# Designing a minibinder for an actinomycete acyl carrier protein

Target, an acyl carrier protein from Actinomycetes: MTNAALTQERLRGLPPQERAEALEDLALTAFRRVLLMDEDEELPVDVSFFDLGLTSLRLMDVKQGLERELGLDIDATALFNQPTIEQLVAYLDNALEVSA

Starting minibinder, 77 residues: SNMSEEERERFTRFLTNLFLELIEEYKDIKSEEEILEEMKSIRRQLYPDLNEEMREIFEEAFEVFKERLRRVFEAMN

Predicted complex (target, then binder):
């Protein structure tokens, strides 16, 4: 079983609130890495990625990293149209449920 | 359904920034052909997610930036 498959299994086994929190932690880690932020640095989840200084090219890096981590195909237009971490987490939660 | 004017403007701006950033990041370390292949890779990655209207916008931007890439390398020689 691949690491992404193990991650999906663990996430699907969590109660909905705990799954959302775990997905948010994964997303925050991915964004902090691309933005060169420390782990403890505040990153607002309800502000547009682009207002936080994320470039279009760096957003594609976040997308690819999350796809690798989760074993999911992430619709780039969802990121462009709903460009906050909070919205991304909701998208991922739904995508994880549908891919089962 | 059809994209609103605002949605069209946002998507065009996203693509413009994406291709400009790609060319700017790689022009000093990759060949014109290598950068074009990165642009094509982006097309393959995005295309399945795009509706017909978005594909038209994408292709228009793609051709503009393919020509810009050529001109950037022409000026560097």

The site is mostly helical and centres on two stretches of the target, Thr55 to Met60 and Asp75 to Asn81. The binder's first helix lies against target Thr55, Ser56, Leu57, Arg58 and Phe80, while its second and third helices reach target Met60, Asp75, Ala76 and Thr77.

Every structure and binding outcome here is computed, and nothing is measured. Each round makes one substitution in the current lead, the best binder so far.

## The Phe80 patch and the third helix

Round 1. Binder Phe11, in the first helix, rests against target Phe80. What does Phe11Leu do?

Prediction: Binding suffers a large predicted loss, and the binder can no longer be placed reliably. Leucine is still hydrophobic, so the size or flat face of the ring probably matters. Phe11 stays.

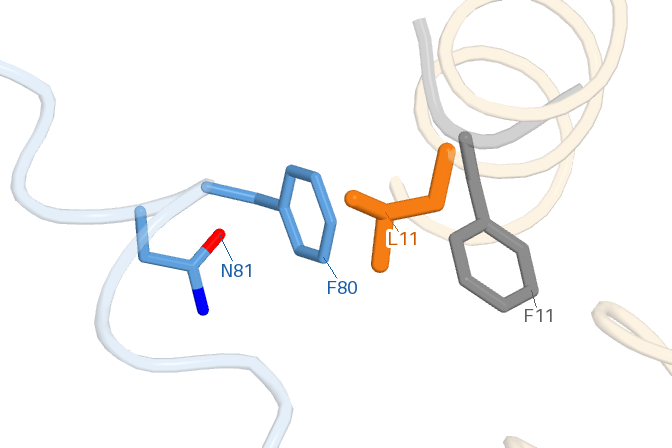
Phe11Leu near target Phe80 and Asn81, with the old side chain gray, the new one orange and target residues blue. Dashes in these pictures mark polar contacts in a single prediction; the discussion ignores those that don't recur across predictions.

Round 2. Binder Arg71, in the third helix, has no steady contact with the target. What follows from Arg71Lys?

Prediction: Predicted affinity is essentially unchanged. Lysine keeps the positive charge and likewise finds no partner, which may explain the tie. The current lead keeps Arg71.

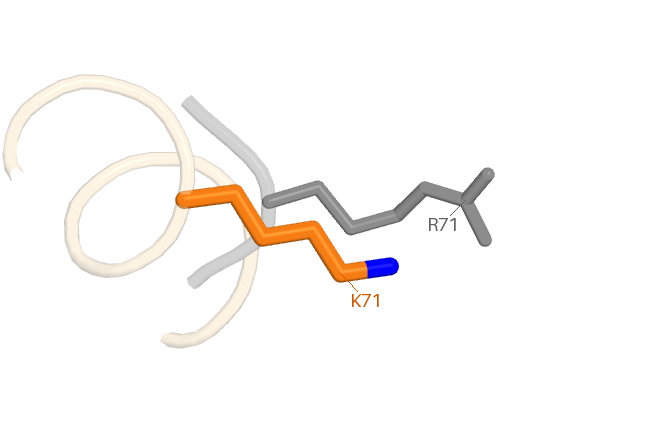
Arg71Lys, with no target residue close enough to draw.

Round 3. Binder Arg10, in the first helix, grazes target Phe80 and Asn81. How does Arg10Tyr fare?

Prediction: It is predicted to bind worse and is dropped. Tyrosine lies against target Phe50 and Phe80. Binder Asn17 gains hydrogen bonds to target Ser56, while binder Glu21 loses its bond to that residue's backbone. These mixed changes do not clearly explain the result.

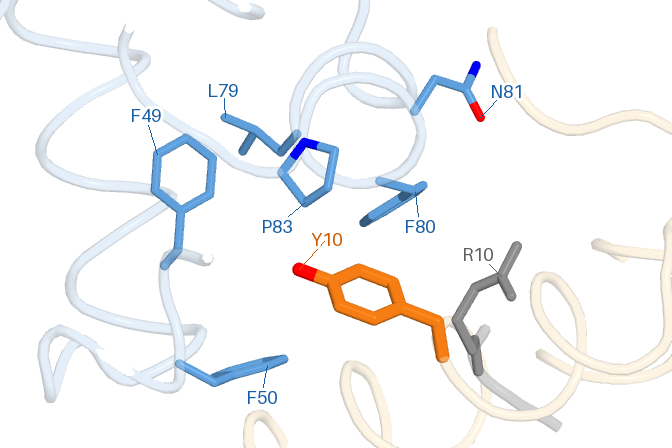
Arg10Tyr among target residues including Phe50, Phe80 and Asn81.

## Around target Thr55, Ser56 and Phe80

Round 4. Binder Phe14, in the first helix, contacts target Ser56 and Phe80, and its backbone hydrogen-bonds to Ser56. What does Phe14Leu do?

Prediction: Predicted affinity decreases sharply, and no dependable binding arrangement emerges. Leucine may be too small to span both target residues. Phe14 stays.

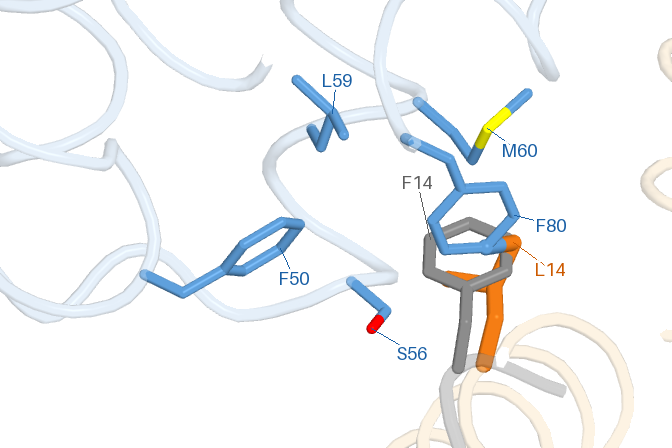
Phe14Leu with target Phe50, Ser56, Leu59, Met60 and Phe80.

Round 5. Binder Glu21, in the first helix, touches target Thr55 and Leu57 and hydrogen-bonds to the backbone of Ser56 and Leu57. What about Glu21Gln?

Prediction: The substitution is predicted to impair binding and is set aside. Glutamine keeps the packing but loses both backbone bonds, although binder Asn17 gains bonds to target Ser56. A neutral amide probably suits the backbone NH groups at the start of this target helix less well than a carboxylate, while taking as much room.

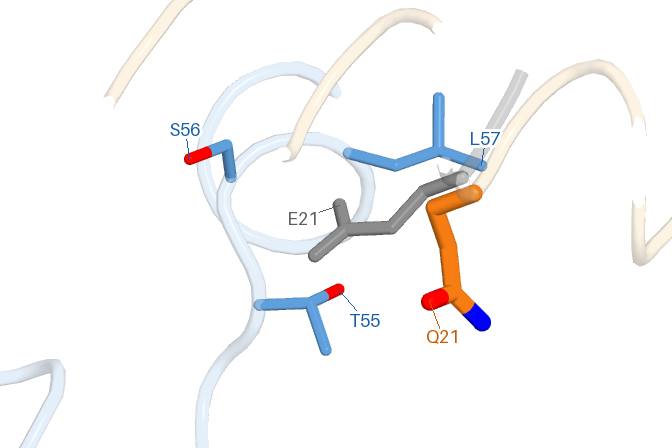
Glu21Gln beside target Thr55, Ser56 and Leu57.

Round 6. What happens when Phe14Gln puts a polar side chain in place of the binder ring that meets target Ser56 and Phe80?

Prediction: The variant is predicted to bind far worse, and its position on the target is uncertain. Since leucine also fails here, the aromatic ring itself seems important, and it is kept.

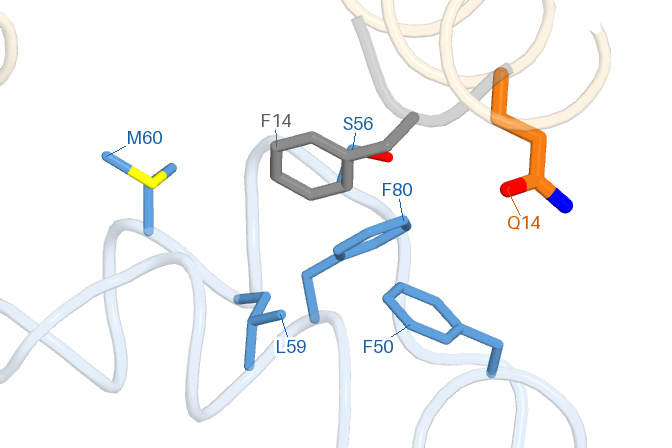
Phe14Gln laid onto the earlier design's pose, with target Phe50, Ser56, Leu59, Met60 and Phe80.

Round 7. Glu21Tyr replaces the binder carboxylate that bonds to the backbone of target Ser56 and Leu57. What is the effect?

Prediction: The result is a large predicted loss, with no reliable model of the complex. The bulky ring probably crowds the target backbone. The substitution is discarded.

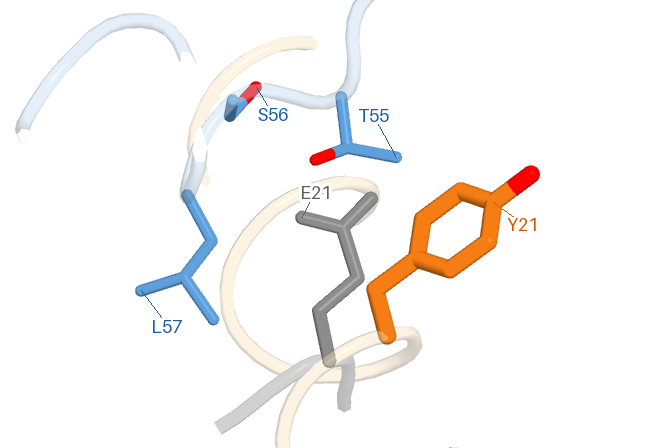
Glu21Tyr beside target Thr55, Ser56 and Leu57.

Round 8. Glu21Ser shortens the same binder side chain, which reaches target Thr55, Ser56 and Leu57. How does it fare?

Prediction: It is predicted to bind better and becomes the current lead. Serine touches only target Thr55, while binder Phe14 now reaches target Leu79 and binder Asn17 hydrogen-bonds to target Ser56. A small residue may let the helix settle more favorably. The Asn17 bonds are unlikely to be the whole reason, since they also appear in rounds 3 and 5.

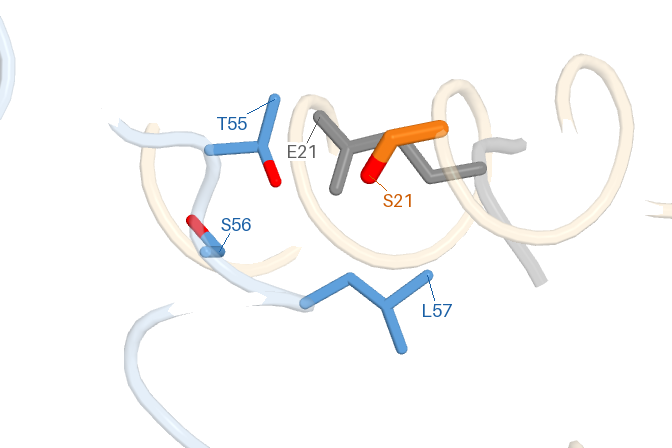
Glu21Ser beside target Thr55, Ser56 and Leu57.

Round 9. With Ser21 in place, binder Phe11 still leans on target Phe80. What does Phe11Leu do in this setting?

Prediction: Predicted affinity again decreases steeply, and the binder has no dependable placement. The apparent need for a ring here outlasts the change at position 21, so Phe11 remains.

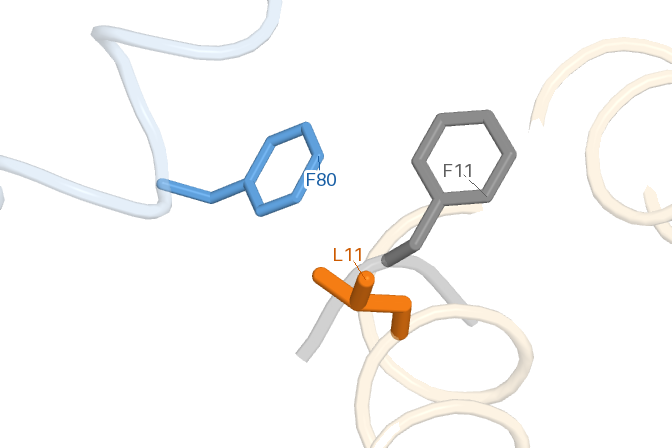
Phe11Leu laid onto the earlier design's pose, with target Phe80.

Round 10. Binder Ser21 sits against target Thr55. What follows from Ser21Ile?

Prediction: It is predicted to impair binding severely, leaving no trustworthy arrangement of the two proteins. Isoleucine is branched and its side chain cannot hydrogen-bond, probably a poor match for a tight, polar spot. Ser21 stays.

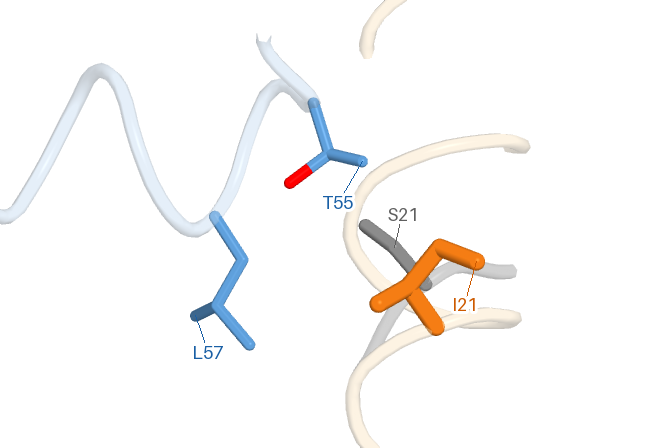
Ser21Ile with target Thr55 and Leu57.

## The binder's third helix and the loop before it

Round 11. Binder Ala61, in the third helix, makes no lasting contact with the target. What does Ala61Glu do?

Prediction: It brings a predicted gain and is carried forward. Glu61 has no steady target contact either, but binder Glu7 gains a hydrogen bond to target Asn81. The effect may be indirect, and the contacts do not show how it arises.

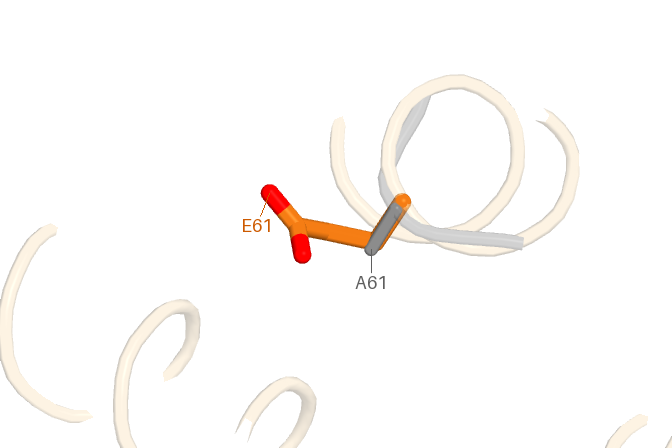
Ala61Glu, with no target residue close enough to draw.

Round 12. Binder Leu50, in the loop, also lacks a steady target contact. What about Leu50Phe?

Prediction: Predicted affinity increases, and the substitution joins the current lead. The new ring only brushes target Thr77. Binder Glu7 and Asn17 gain packing against target Asn81 and Phe50 respectively, while binder Gln45 loses its contact with target Met60. The larger residue may subtly adjust how the helices sit.

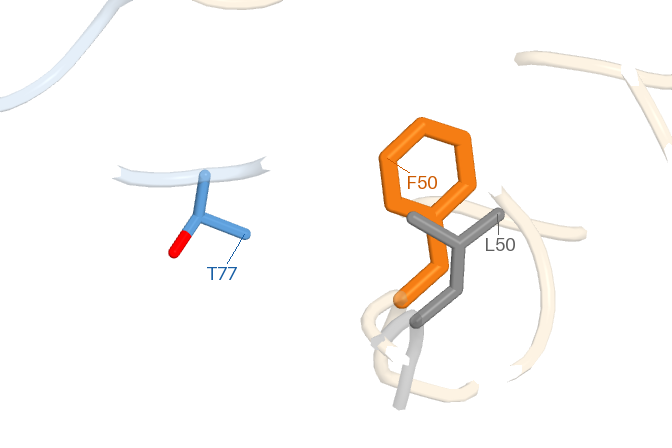
Leu50Phe near target Thr77.

## The first helix, between target Arg58 and Phe50

Round 13. Binder Glu25 rests on target Leu57 and forms a salt bridge with target Arg58. How does Glu25Tyr fare?

Prediction: The variant is predicted to bind much worse and is dropped. Tyrosine keeps the Leu57 contact but loses the salt bridge, which suggests that the negative charge matters.

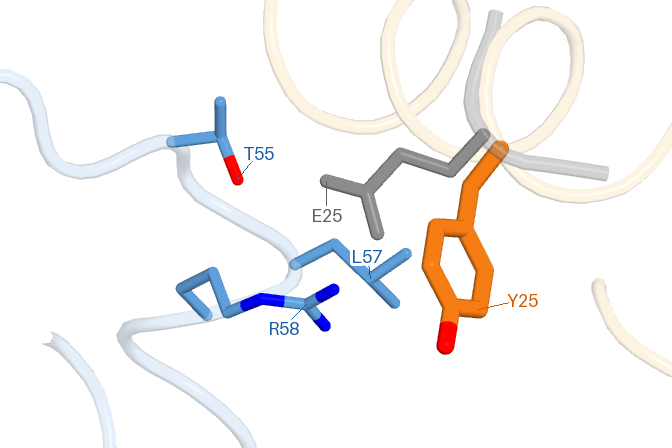
Glu25Tyr with target Thr55, Leu57 and Arg58.

Round 14. Binder Arg13 lies against target Phe50. What does Arg13Tyr do?

Prediction: Predicted binding stays about level. Tyrosine meets the same target ring, so either flat group can apparently cover it. The current lead retains Arg13.

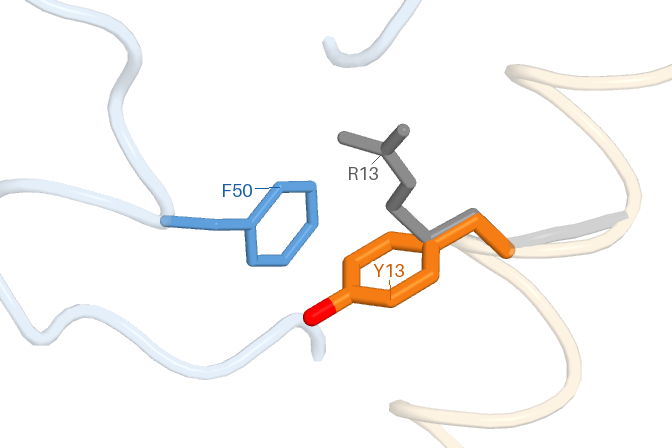
Arg13Tyr beside target Phe50.

Round 15. Glu25Trp puts an indole where the binder touches target Leu57 and pairs with target Arg58. What is the effect?

Prediction: A large predicted loss follows, and the complex cannot be modelled with confidence. Like tyrosine, tryptophan removes the charge and adds bulk, and either could be responsible. Glu25 stays.

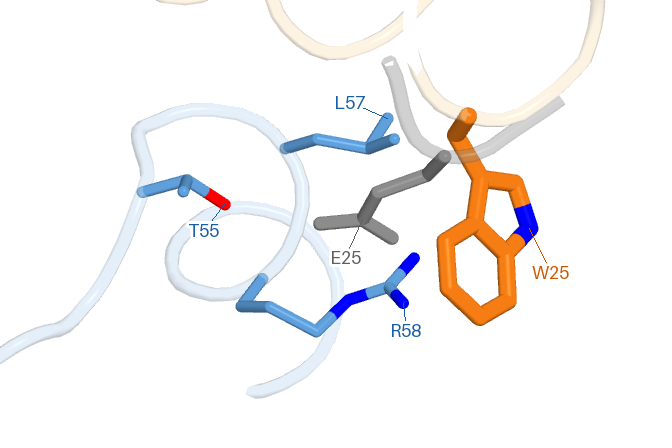
Glu25Trp with target Thr55, Leu57 and Arg58.

Round 16. Binder Ser21 touches target Thr55. What happens when Ser21Glu restores the starting residue in the current lead?

Prediction: Predicted affinity decreases greatly, so Ser21 is kept. Glutamate regains its bonds to the backbone of target Ser56 and Leu57, and binder Phe50 settles against target Thr77. However, binder Glu7 loses target Asn81, and binder Arg13 loses target Phe50. The longer side chain may secure local bonds at the cost of contacts earlier in the helix.

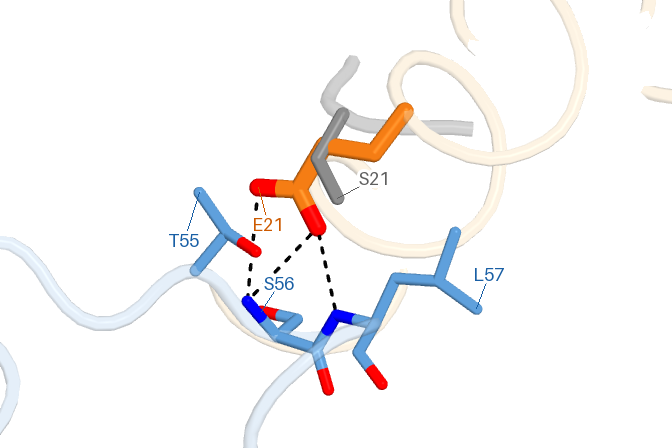
Ser21Glu beside target Thr55, Ser56 and Leu57.

Round 17. Binder Leu18 nestles against target Ser56 and Leu57. What follows from Leu18Trp?

Prediction: The substitution is predicted to impair binding heavily, with no reliable placement on the target. Tryptophan is probably too large for this central position. Leu18 remains.

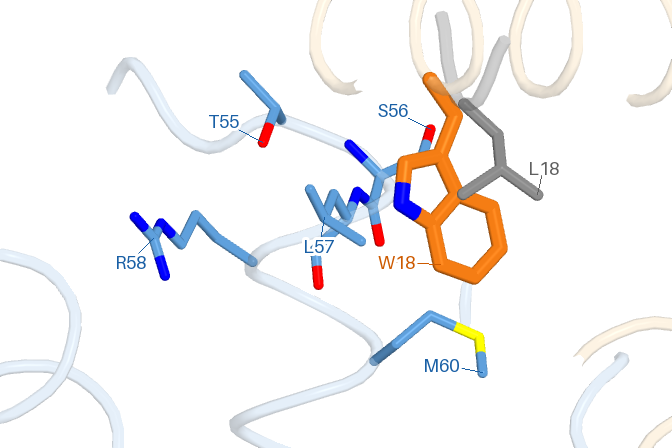
Leu18Trp laid onto the earlier design's pose, with target Thr55, Ser56, Leu57, Arg58 and Met60.

Round 18. Binder Asn17 contacts target Phe50, Thr55 and Ser56, hydrogen-bonding to both the side chain and backbone of Ser56. What does Asn17His do?

Prediction: It causes a large predicted loss and is not kept. Histidine retains only the contact with target Phe50, and a new bond from the backbone of binder Leu18 to target Ser56 does not compensate. The ring probably cannot reproduce the amide's bonding geometry.

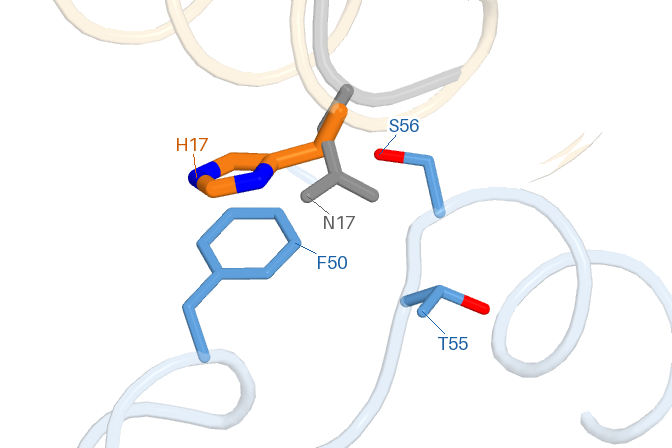
Asn17His with target Phe50, Thr55 and Ser56.

## The whole interface

The best design carries Glu21Ser, Leu50Phe and Ala61Glu, and is predicted to bind far better than the start, with a confidently modelled interface.

Final sequence: SNMSEEERERFTRFLTNLFLSLIEEYKDIKSEEEILEEMKSIRRQLYPDFNEEMREIFEEEFEVFKERLRRVFEAMN

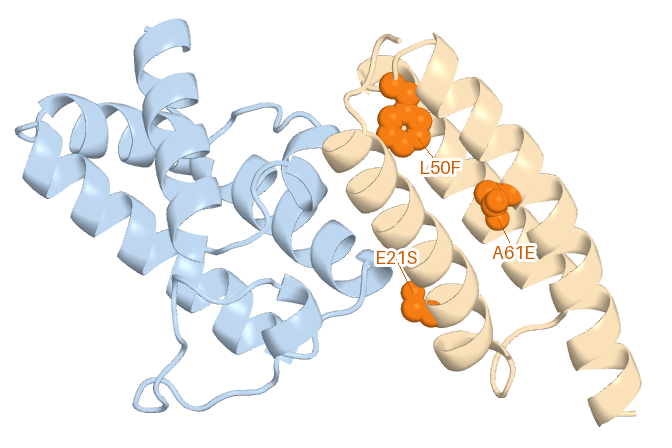
The final complex, with the target pale blue, the binder pale orange and the side chains that differ from the start as orange spheres.

What does this target want from a binder?

The predictions favor an interface carried by the binder's first helix. They call for phenylalanine at positions 11 and 14 against target Phe80, asparagine at 17 to hydrogen-bond with target Ser56, and a moderately sized leucine at 18 against target Leu57. A small serine suits binder position 21 beside target Thr55, and glutamate at 25 pairs with target Arg58.

Away from this helix, binder Phe50 and Glu61 are favored despite little or no direct contact. Binder position 13 tolerates tyrosine, and position 71 tolerates lysine.

The predictions argue against giving up the binder's rings at 11 and 14, or placing tyrosine at 10, histidine at 17 or tryptophan at 18. They also disfavor larger side chains at 21 and trading the charge at 25 for an aromatic ring.